Substitutions in a minibinder against a RelE/ParE family toxin

The site on this type II toxin-antitoxin system RelE/ParE family toxin posed a mixed chemical problem: nonpolar side chains lay among lysines and arginines on its helices, next to an N-terminal segment with accessible backbone. All structures described here were predicted by computation, and every outcome came from assessing the modelled interface, without experimental measurement.

Target sequence: MVVWTPRARDDLKAIHDYIAQDAPINAKKVTRDILSKAATLVDLPPLASKVVREVNDESLREISIHSWRIIYHLRDQQIYIITLVHKRRMLTPEDF

Starting binder, 87 residues: SWKEAAELVIFAFITIMLGTEKQQKRAHEEFSDDVMQKAINAAGVLFKKGGDETPEEARRIMQKFLSDEEIERVVEFAAKVLKEENQ

The two are predicted to dock like this:
């Protein structure tokens, strides 16, 4: 099972609402695509994702869809979606 | 049908994650965080299938995460919210 932190859930809503201002149908599509992409993590081989480059921690990994990075923590075979960030945003230690 | 139940679980997820502040508050009063996580995961797998699942596949996907009682509660919540939106 993939666990969505409160932060990640808030991020998903913020992404949706931002896009929906001008493109409501696309906002729903992007949201659906992000959720679907996150659902693939349970079956994802370790080599199919990459370690978050901003942090020196191999348990913090990411995958991408559209312009969004799905940041997750792999801990004890459990997947925690930590945050969703735009591909142009630099993560800082405060994001974790 | 299990396909109709799956559609309502997806709608509940949309309400939980993307709904109005009032709708999100109702969801948090109705469901524990554990049940909400289960509904989110079920919706994610259903979205990955793209609507191509059979009723039996939809049942199996939902029951992987949710008990039959939890499915009934989520479906009832979604139906109630959907009815109110059609007013």
């Amino acid at each position: 099972m993939v666990v969505w932190t409160p932060r990640a859930r808030d991020d998903l809503k913020a992404i949706h609402d931002y896009i929906a201002q001008d493109a409501p149908i696309n906002a729903k599509k992007v949201t659906r695509d992000i959720l679907s992409k996150a659902a693939t993590l349970v079956d994802l081989p370790p080599l199919a994702s990459k370690v978050v480059r901003e942090v020196n921690d191999e348990s913090l990994r990411e995958i991408s869809i559209h312009s969004w990075r799905i940041i997750y923590h792999l801990r004890d075979q459990q997947i925690y979606i930590i945050t969703l960030v735009h591909k142009r945003r630099m993560l800082t230690p405060e994001d974790f | 049908s299990w396909k109709e139940a799956a559609e309502l679980v997806i709608f509940a997820f949309i309400t939980i994650m993307l709904g109005t502040e009032k709708q999100q508050k109702r969801a948090h009063e109705e469901f524990s965080d554990d049940v909400m996580q289960k509904a989110i995961n079920a919706a994610g797998v259903l979205f990955k299938k793209g609507g191509d699942e059979t009723p039996e596949e939809a049942r199996r996907i939902m029951q992987k995460f949710l008990s039959d009682e939890e499915i009934e509660r989520v479906v009832e919540f979604a139906a109630k919210v959907l009815k109110e939106e059609n007013q």

The binder met the toxin mainly through its first and third helices. Each variant was made from, and compared with, the best design up to that point, called the parent.

(1) Gly44 to Ile replaced a residue of binder helix 3 that only grazed target Leu35, Ser36 and Ala39. The variant was far less likely to bind, by the model, and the parent was kept. No reliable complex was predicted. Glycine probably let the helix lie closer to the toxin than a branched side chain could.

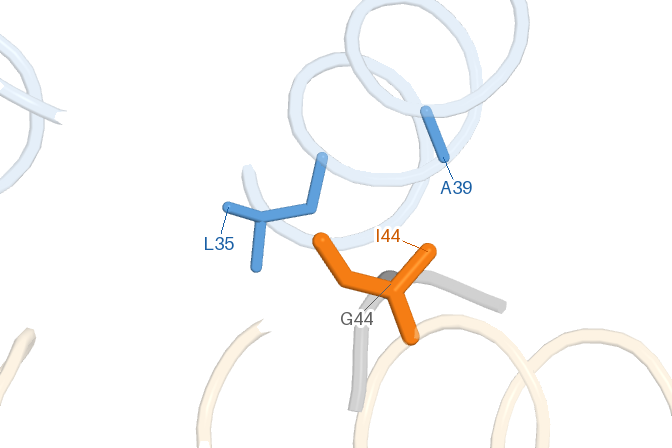
Gly44 to Ile beside target Leu35 and Ala39, with the old residue in gray, the new one in orange and the target's residues in blue. Throughout, dashed lines are the polar contacts of just the one model drawn; the discussion ignores those that don't recur across predictions.

(2) Gly19 to Tyr was combined with Gly44 to Lys. Binder Gly19, in a loop, hydrogen-bonded through its backbone to target Lys13, while Gly44 skimmed target Leu35, Ser36 and Ala39. Predicted binding became far less likely, and both substitutions were dropped. The binder could not be placed with confidence. Crowding at position 44 was again plausible, although the tyrosine may have contributed.

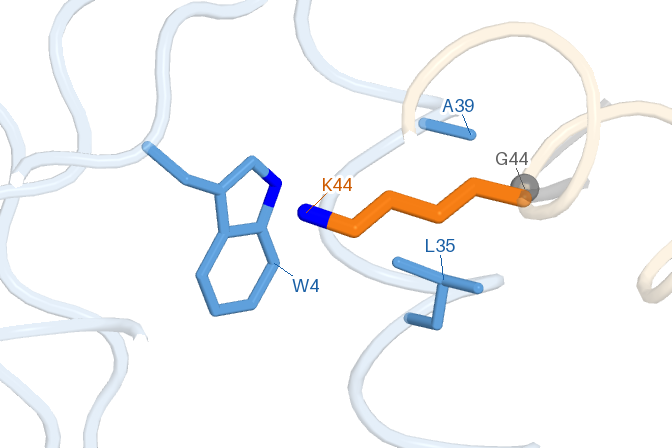
Gly44 to Lys, with the variant laid onto the parent's pose, near target Trp4, Leu35 and Ala39.

(3) Ile40 to Leu altered a helix 3 residue resting against target Trp4. The model rated binding about equally likely, so the parent stayed. Leucine kept the tryptophan contact, suggesting that either aliphatic shape suited the ring. Elsewhere, binder Lys48 lost its salt bridge to target Asp43, at no evident cost.

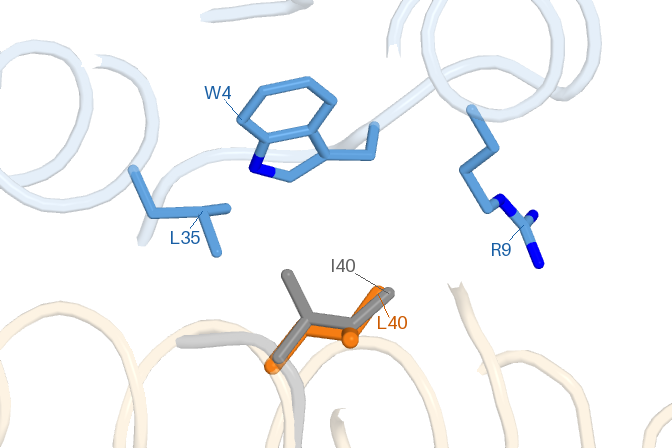
Ile40 to Leu with target Trp4, Arg9 and Leu35.

(4) Phe13 to Met, in helix 1, accompanied Lys48 to Gly, in helix 3. The phenylalanine had lain against target Leu35, and the lysine had touched target Thr40 and paired with Asp43. By the model, this variant was more likely to bind, and it became the parent. Met13 still met Leu35, whereas Gly48 merely brushed target Ser36. Contact with target Met1 passed from binder Phe65 to Gln37. Less bulk may have improved the fit despite the lost salt bridge, but neither substitution was tested alone.

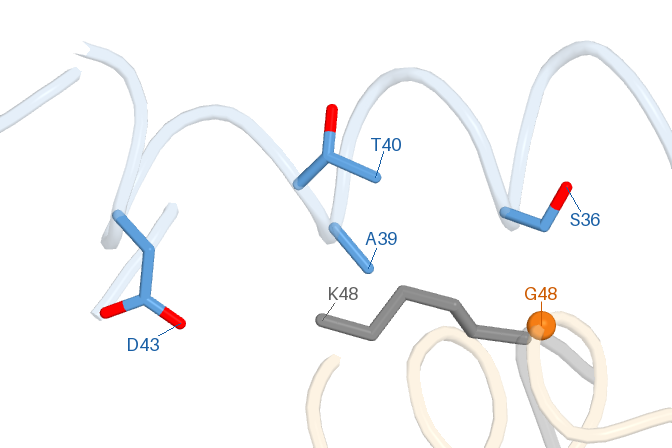
Lys48 to Gly near target Ser36, Ala39, Thr40 and Asp43.

(5) Phe47 to Val removed a helix 3 ring that leaned on target Arg32 and Leu35. The predicted likelihood of binding rose, and valine was carried forward. It contacted target Arg32 and Ser36, while binder Phe65 regained the contact with target Met1 from Gln37. The compact side chain possibly seated more easily against the toxin helix.

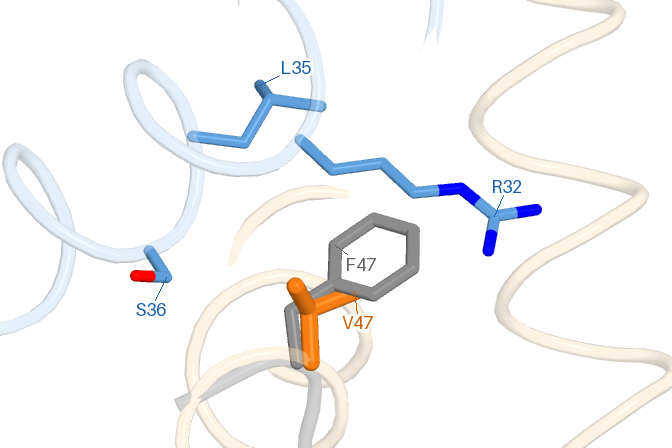
Phe47 to Val beside target Arg32, Leu35 and Ser36.

(6) Gly48 to Ala added a methyl group where the binder lightly touched target Ser36. The model judged this variant less likely to bind, and glycine remained. Alanine made the same marginal contact, so the contacts did not explain the decline.

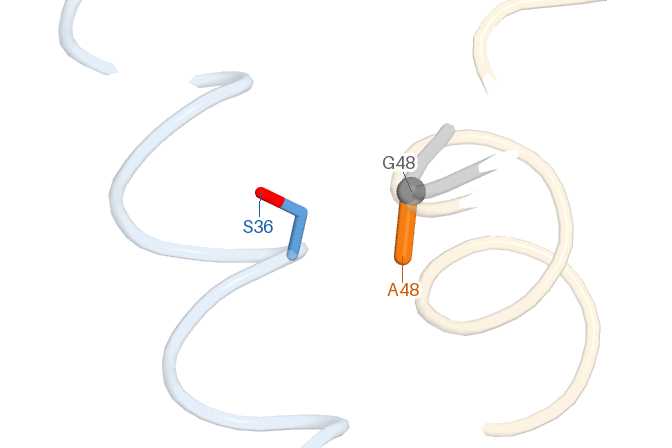
Gly48 to Ala next to target Ser36.

(7) Gln37 to Tyr changed a helix 3 residue that lay against target Val3 and Trp4 and hydrogen-bonded to the Trp4 backbone. Binding was far less likely in the model, and the parent was retained. Tyrosine kept only the Val3 contact. Binder Lys38 reached target Met1, but binder Met13, Gly19 and Asp33 lost their respective interactions with target Leu35, Lys13 and Arg9. Exchanging the amide for a large ring apparently disturbed the whole interface.

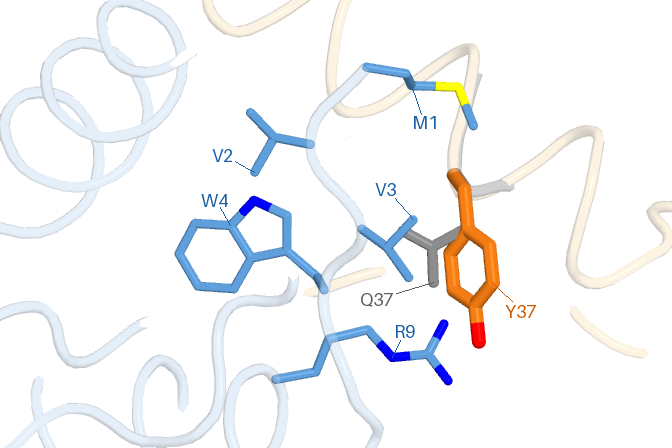
Gln37 to Tyr with target Met1, Val2, Val3, Trp4 and Arg9.

(8) Asn41 to Trp replaced another helix 3 amide, which touched target Met1 and Val2 and hydrogen-bonded to the Val2 backbone. The computed likelihood of binding hardly moved, and asparagine stayed. Tryptophan covered target Val2, Ala39 and Val42 and bonded to the Ala39 backbone instead. Binder Ile14 and Lys38 gained contacts with the toxin, while Met13 and Leu18 lost some. These gains and losses may have cancelled.

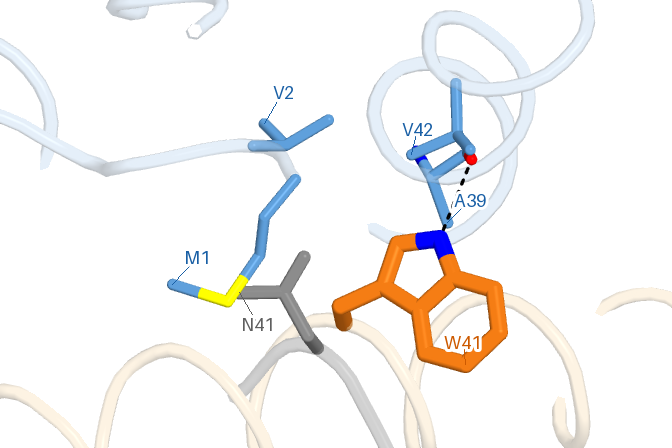
Asn41 to Trp among target Met1, Val2, Ala39 and Val42.

(9) Lys38 to Asp was paired with Asn41 to Val in helix 3. The lysine had scarcely reached target Met1, and the asparagine had held target Met1 and Val2. The pair made binding less likely, by the model, and was discarded. Asp38 contacted Met1, and Val41 contacted Val2 without a hydrogen bond. Binder Ile14 gained a contact with target Arg32, but Met13, Met17 and Gly19 each lost an interaction. The missing bond to Val2 was a plausible cause, though it was not isolated.

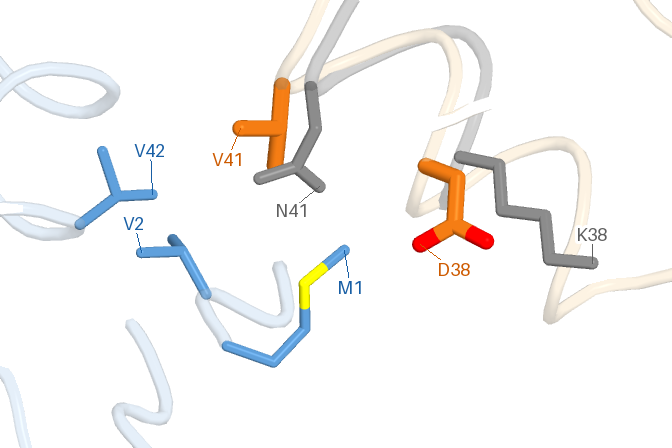
Asn41 to Val and Lys38 to Asp near target Met1, Val2 and Val42.

(10) Met36 to Asp and Val47 to Tyr were made together in helix 3. The methionine had grazed target Arg9, and the valine had rested on target Arg32 and Ser36. The variant was about as likely to bind as the parent in the model, and was not adopted. Asp36 formed a salt bridge with Arg9, while Tyr47 touched target Arg32 and Leu35, as phenylalanine had. A useful charge pair may have offset a less suitable ring.

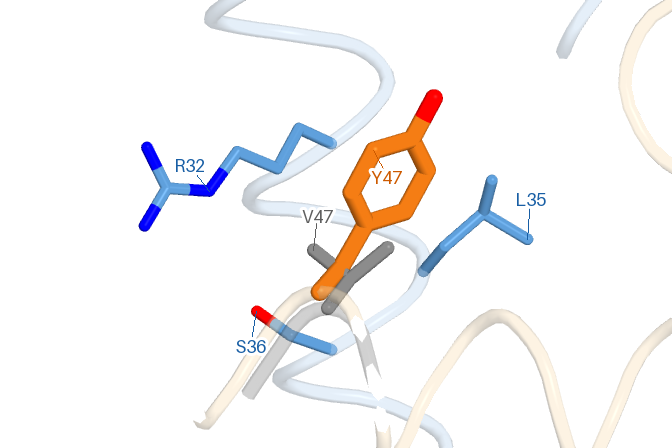
Val47 to Tyr beside target Arg32, Leu35 and Ser36.

(11) Ile14 to Glu placed an acid in helix 1, where isoleucine had made only glancing contact with target Arg32. The model found this variant more likely to bind, making it the new parent. Glu14 formed salt bridges with both Lys28 and Arg32 of the target. These basic residues lay one helical turn apart, and a carboxylate probably complemented them better than a hydrocarbon did.

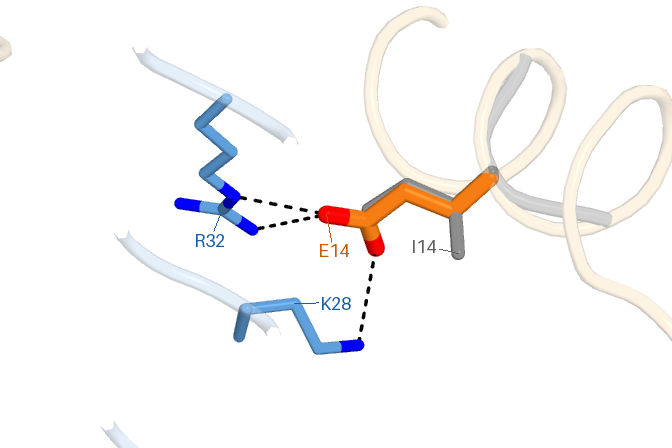
Ile14 to Glu with target Lys28 and Arg32.

(12) Ile40 to Arg put a positive charge where the binder had pressed against target Trp4. The predicted likelihood of binding fell sharply, and isoleucine was kept. Arginine still touched Trp4 but also lay against target Arg9. Binder Met13, Glu14 and Met17 lost their respective interactions with target Leu35, Lys28 and Arg9. Since leucine had been tolerated here, repulsion between the arginines was a likely cause.

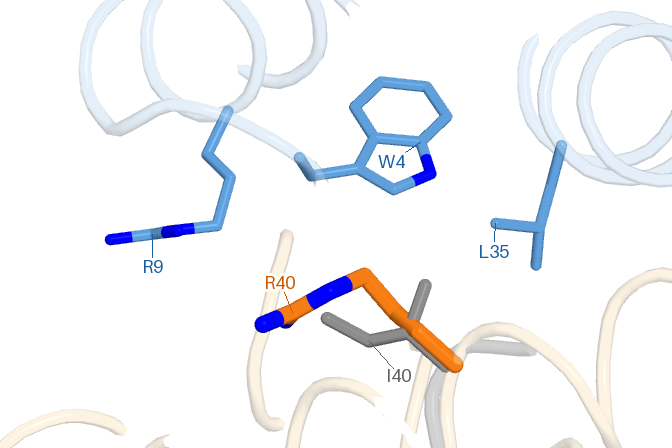
Ile40 to Arg near target Trp4, Arg9 and Leu35.

(13) Asp52 to Lys reversed a charge in a binder loop that had no consistent contact with the toxin. Modelled binding was essentially unchanged, and the parent stood. Lysine likewise found no lasting partner, presumably because this position lay outside the interface.

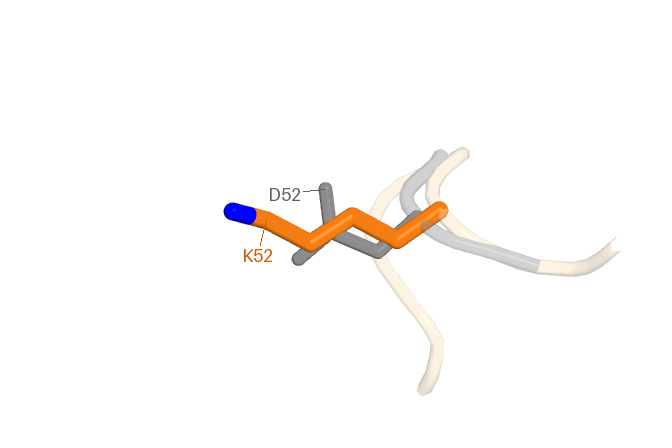
Asp52 to Lys, with no target residue close enough to be drawn.

(14) Ile10 to Glu changed a helix 1 residue that just reached target Arg32. By the model, binding was neither clearly more nor less likely, and isoleucine remained. Glu10 did form a salt bridge with Arg32. Binder Glu14 already engaged that arginine, so a second acid may have had little to add.

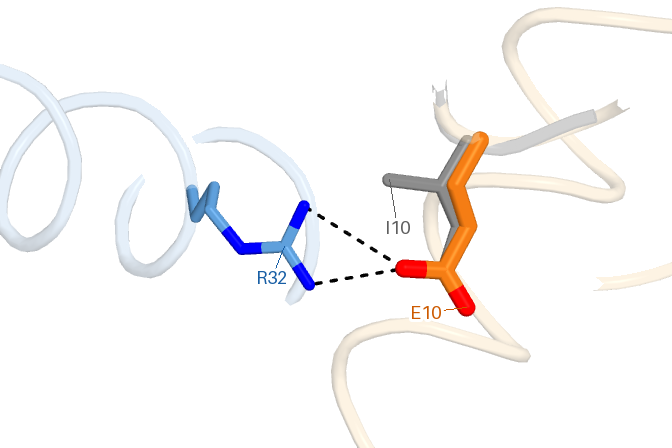
Ile10 to Glu beside target Arg32.

(15) Gly19 to Gln gave a side chain to the loop residue whose backbone bonded to target Lys13. The variant was predicted to be less likely to bind and was set aside. Glutamine only brushed Lys13, the hydrogen bond disappeared, and binder Leu18 also lost contact with that lysine. Glycine may have allowed a backbone conformation that glutamine could not readily adopt.

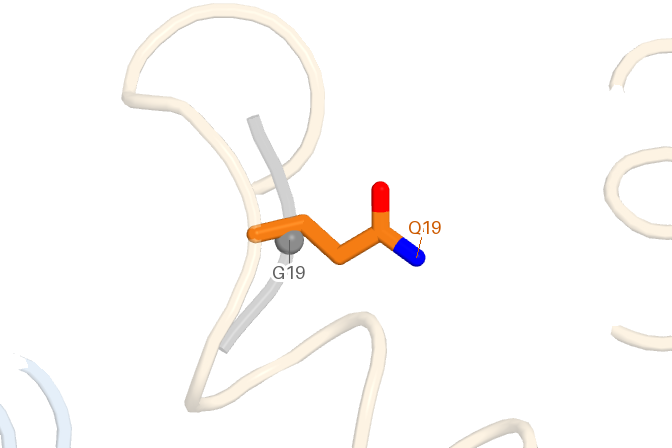
Gly19 to Gln, with no target residue near enough to appear.

(16) Met17 to Glu replaced a helix 1 side chain nestled against target Trp4, Arg9 and Leu12. The model showed little difference in the likelihood of binding, and methionine was retained. Glutamate formed a salt bridge with Arg9 but gave up Trp4 and Leu12. Binder Gln24 and Ile40 gained contacts with target Lys13 and Arg9, respectively. The new interactions seemed roughly to repay the lost nonpolar packing.

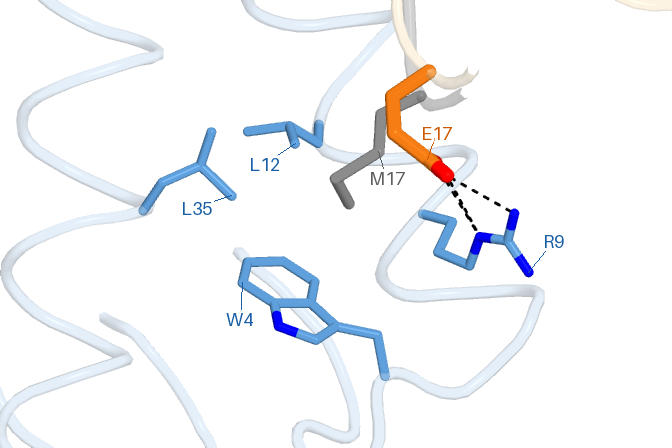
Met17 to Glu among target Trp4, Arg9, Leu12 and Leu35.

(17) Asn41 to Met exchanged the amide that touched target Met1 and bonded to the Val2 backbone for a flexible nonpolar chain. Computed binding became less likely, and the parent was kept. Methionine contacted target Val2, Ala39 and Val42, and binder Lys38 replaced Phe65 against target Met1. Tryptophan had covered the same three residues while also bonding to backbone, which suggested that packing alone was insufficient here.

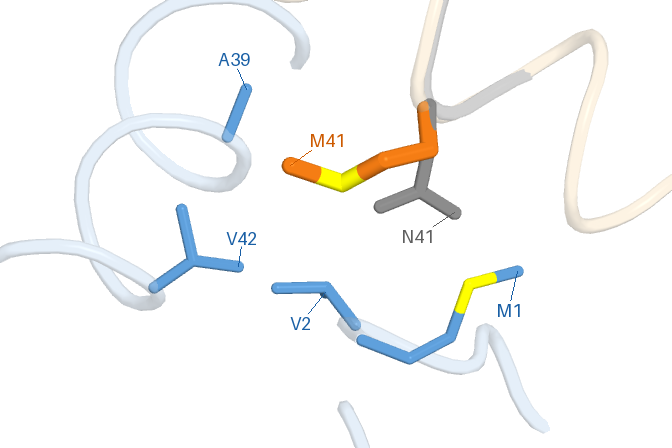
Asn41 to Met with target Met1, Val2, Ala39 and Val42.

(18) Asn41 to Ser shortened the residue facing target Met1 and Val2, and came with Asp52 to Lys in the loop that lacked a steady partner. This variant was less likely to bind, by the model, and neither substitution was kept. Serine preserved the Met1 contact and the backbone hydrogen bond but no longer packed against Val2, and binder Gln37 lost its packing with target Trp4. Because Asp52 to Lys alone had been neutral, serine was probably responsible, implying that the hydrogen bond needed accompanying packing.

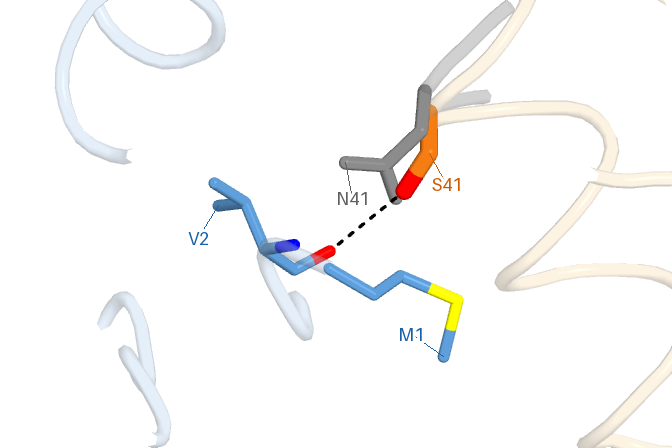
Asn41 to Ser next to target Met1 and Val2.

(19) Asp33 to Leu and Ile40 to Thr altered two helix 3 residues, the first salt-bridged to target Arg9 and the second resting on target Trp4. The model rated binding less likely, and the parent remained. Leu33 had no stable contact, Thr40 only skimmed target Trp4 and Leu35, and binder Lys38 replaced Phe65 against target Met1. The lost charge pair, the reduced packing or both could have accounted for the decline.

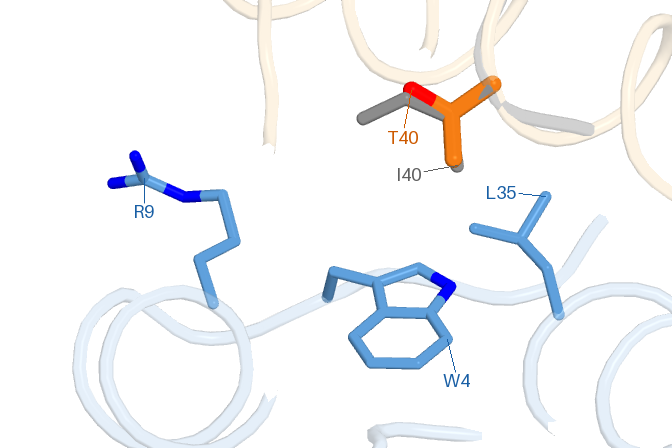
Ile40 to Thr near target Trp4, Arg9 and Leu35.

The best design was variant 11, which carried Phe13 to Met, Ile14 to Glu, Phe47 to Val and Lys48 to Gly. By the model, it was far more likely to bind than the starting design, and its interface was predicted with confidence.

Final binder sequence: SWKEAAELVIFAMETIMLGTEKQQKRAHEEFSDDVMQKAINAAGVLVGKGGDETPEEARRIMQKFLSDEEIERVVEFAAKVLKEENQ

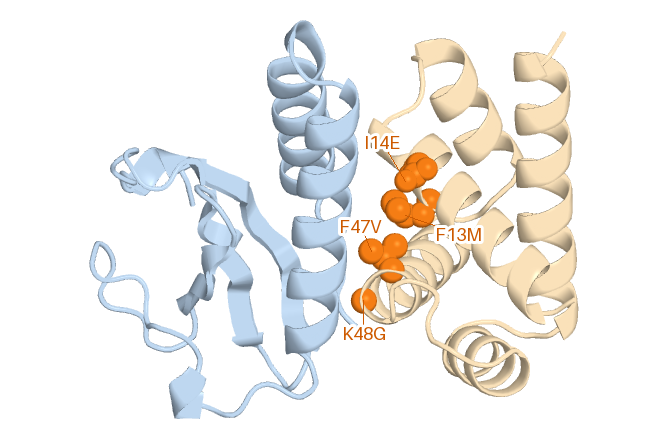
The whole final complex, with the target in pale blue, the binder in pale orange and the side chains that differ from the start as orange spheres.

Overall, the predictions favored nonpolar packing flanked by well-placed acids. Binder Met13, Met17, Leu18 and Ile40 together covered target Trp4, Leu12, His16, Thr31 and Leu35, with leucine tolerated at position 40 and glutamate at 17. Binder Glu14 paired with target Lys28 and Arg32, and Asp33 with target Arg9, but further acids facing those arginines brought no net gain. Along the toxin's N-terminal segment, the model preferred side chains that both packed and hydrogen-bonded to target backbone: glutamine at binder position 37 and asparagine at 41, where tryptophan did about as well.

The predictions also favored small residues where the chains came close, namely glycine at binder positions 19, 44 and 48 and valine over phenylalanine at 47. They weighed against giving up either the hydrogen bond or the packing at position 41, and most strongly against bulk at 44, tyrosine at 37 and a positive charge at 40, beside target Arg9.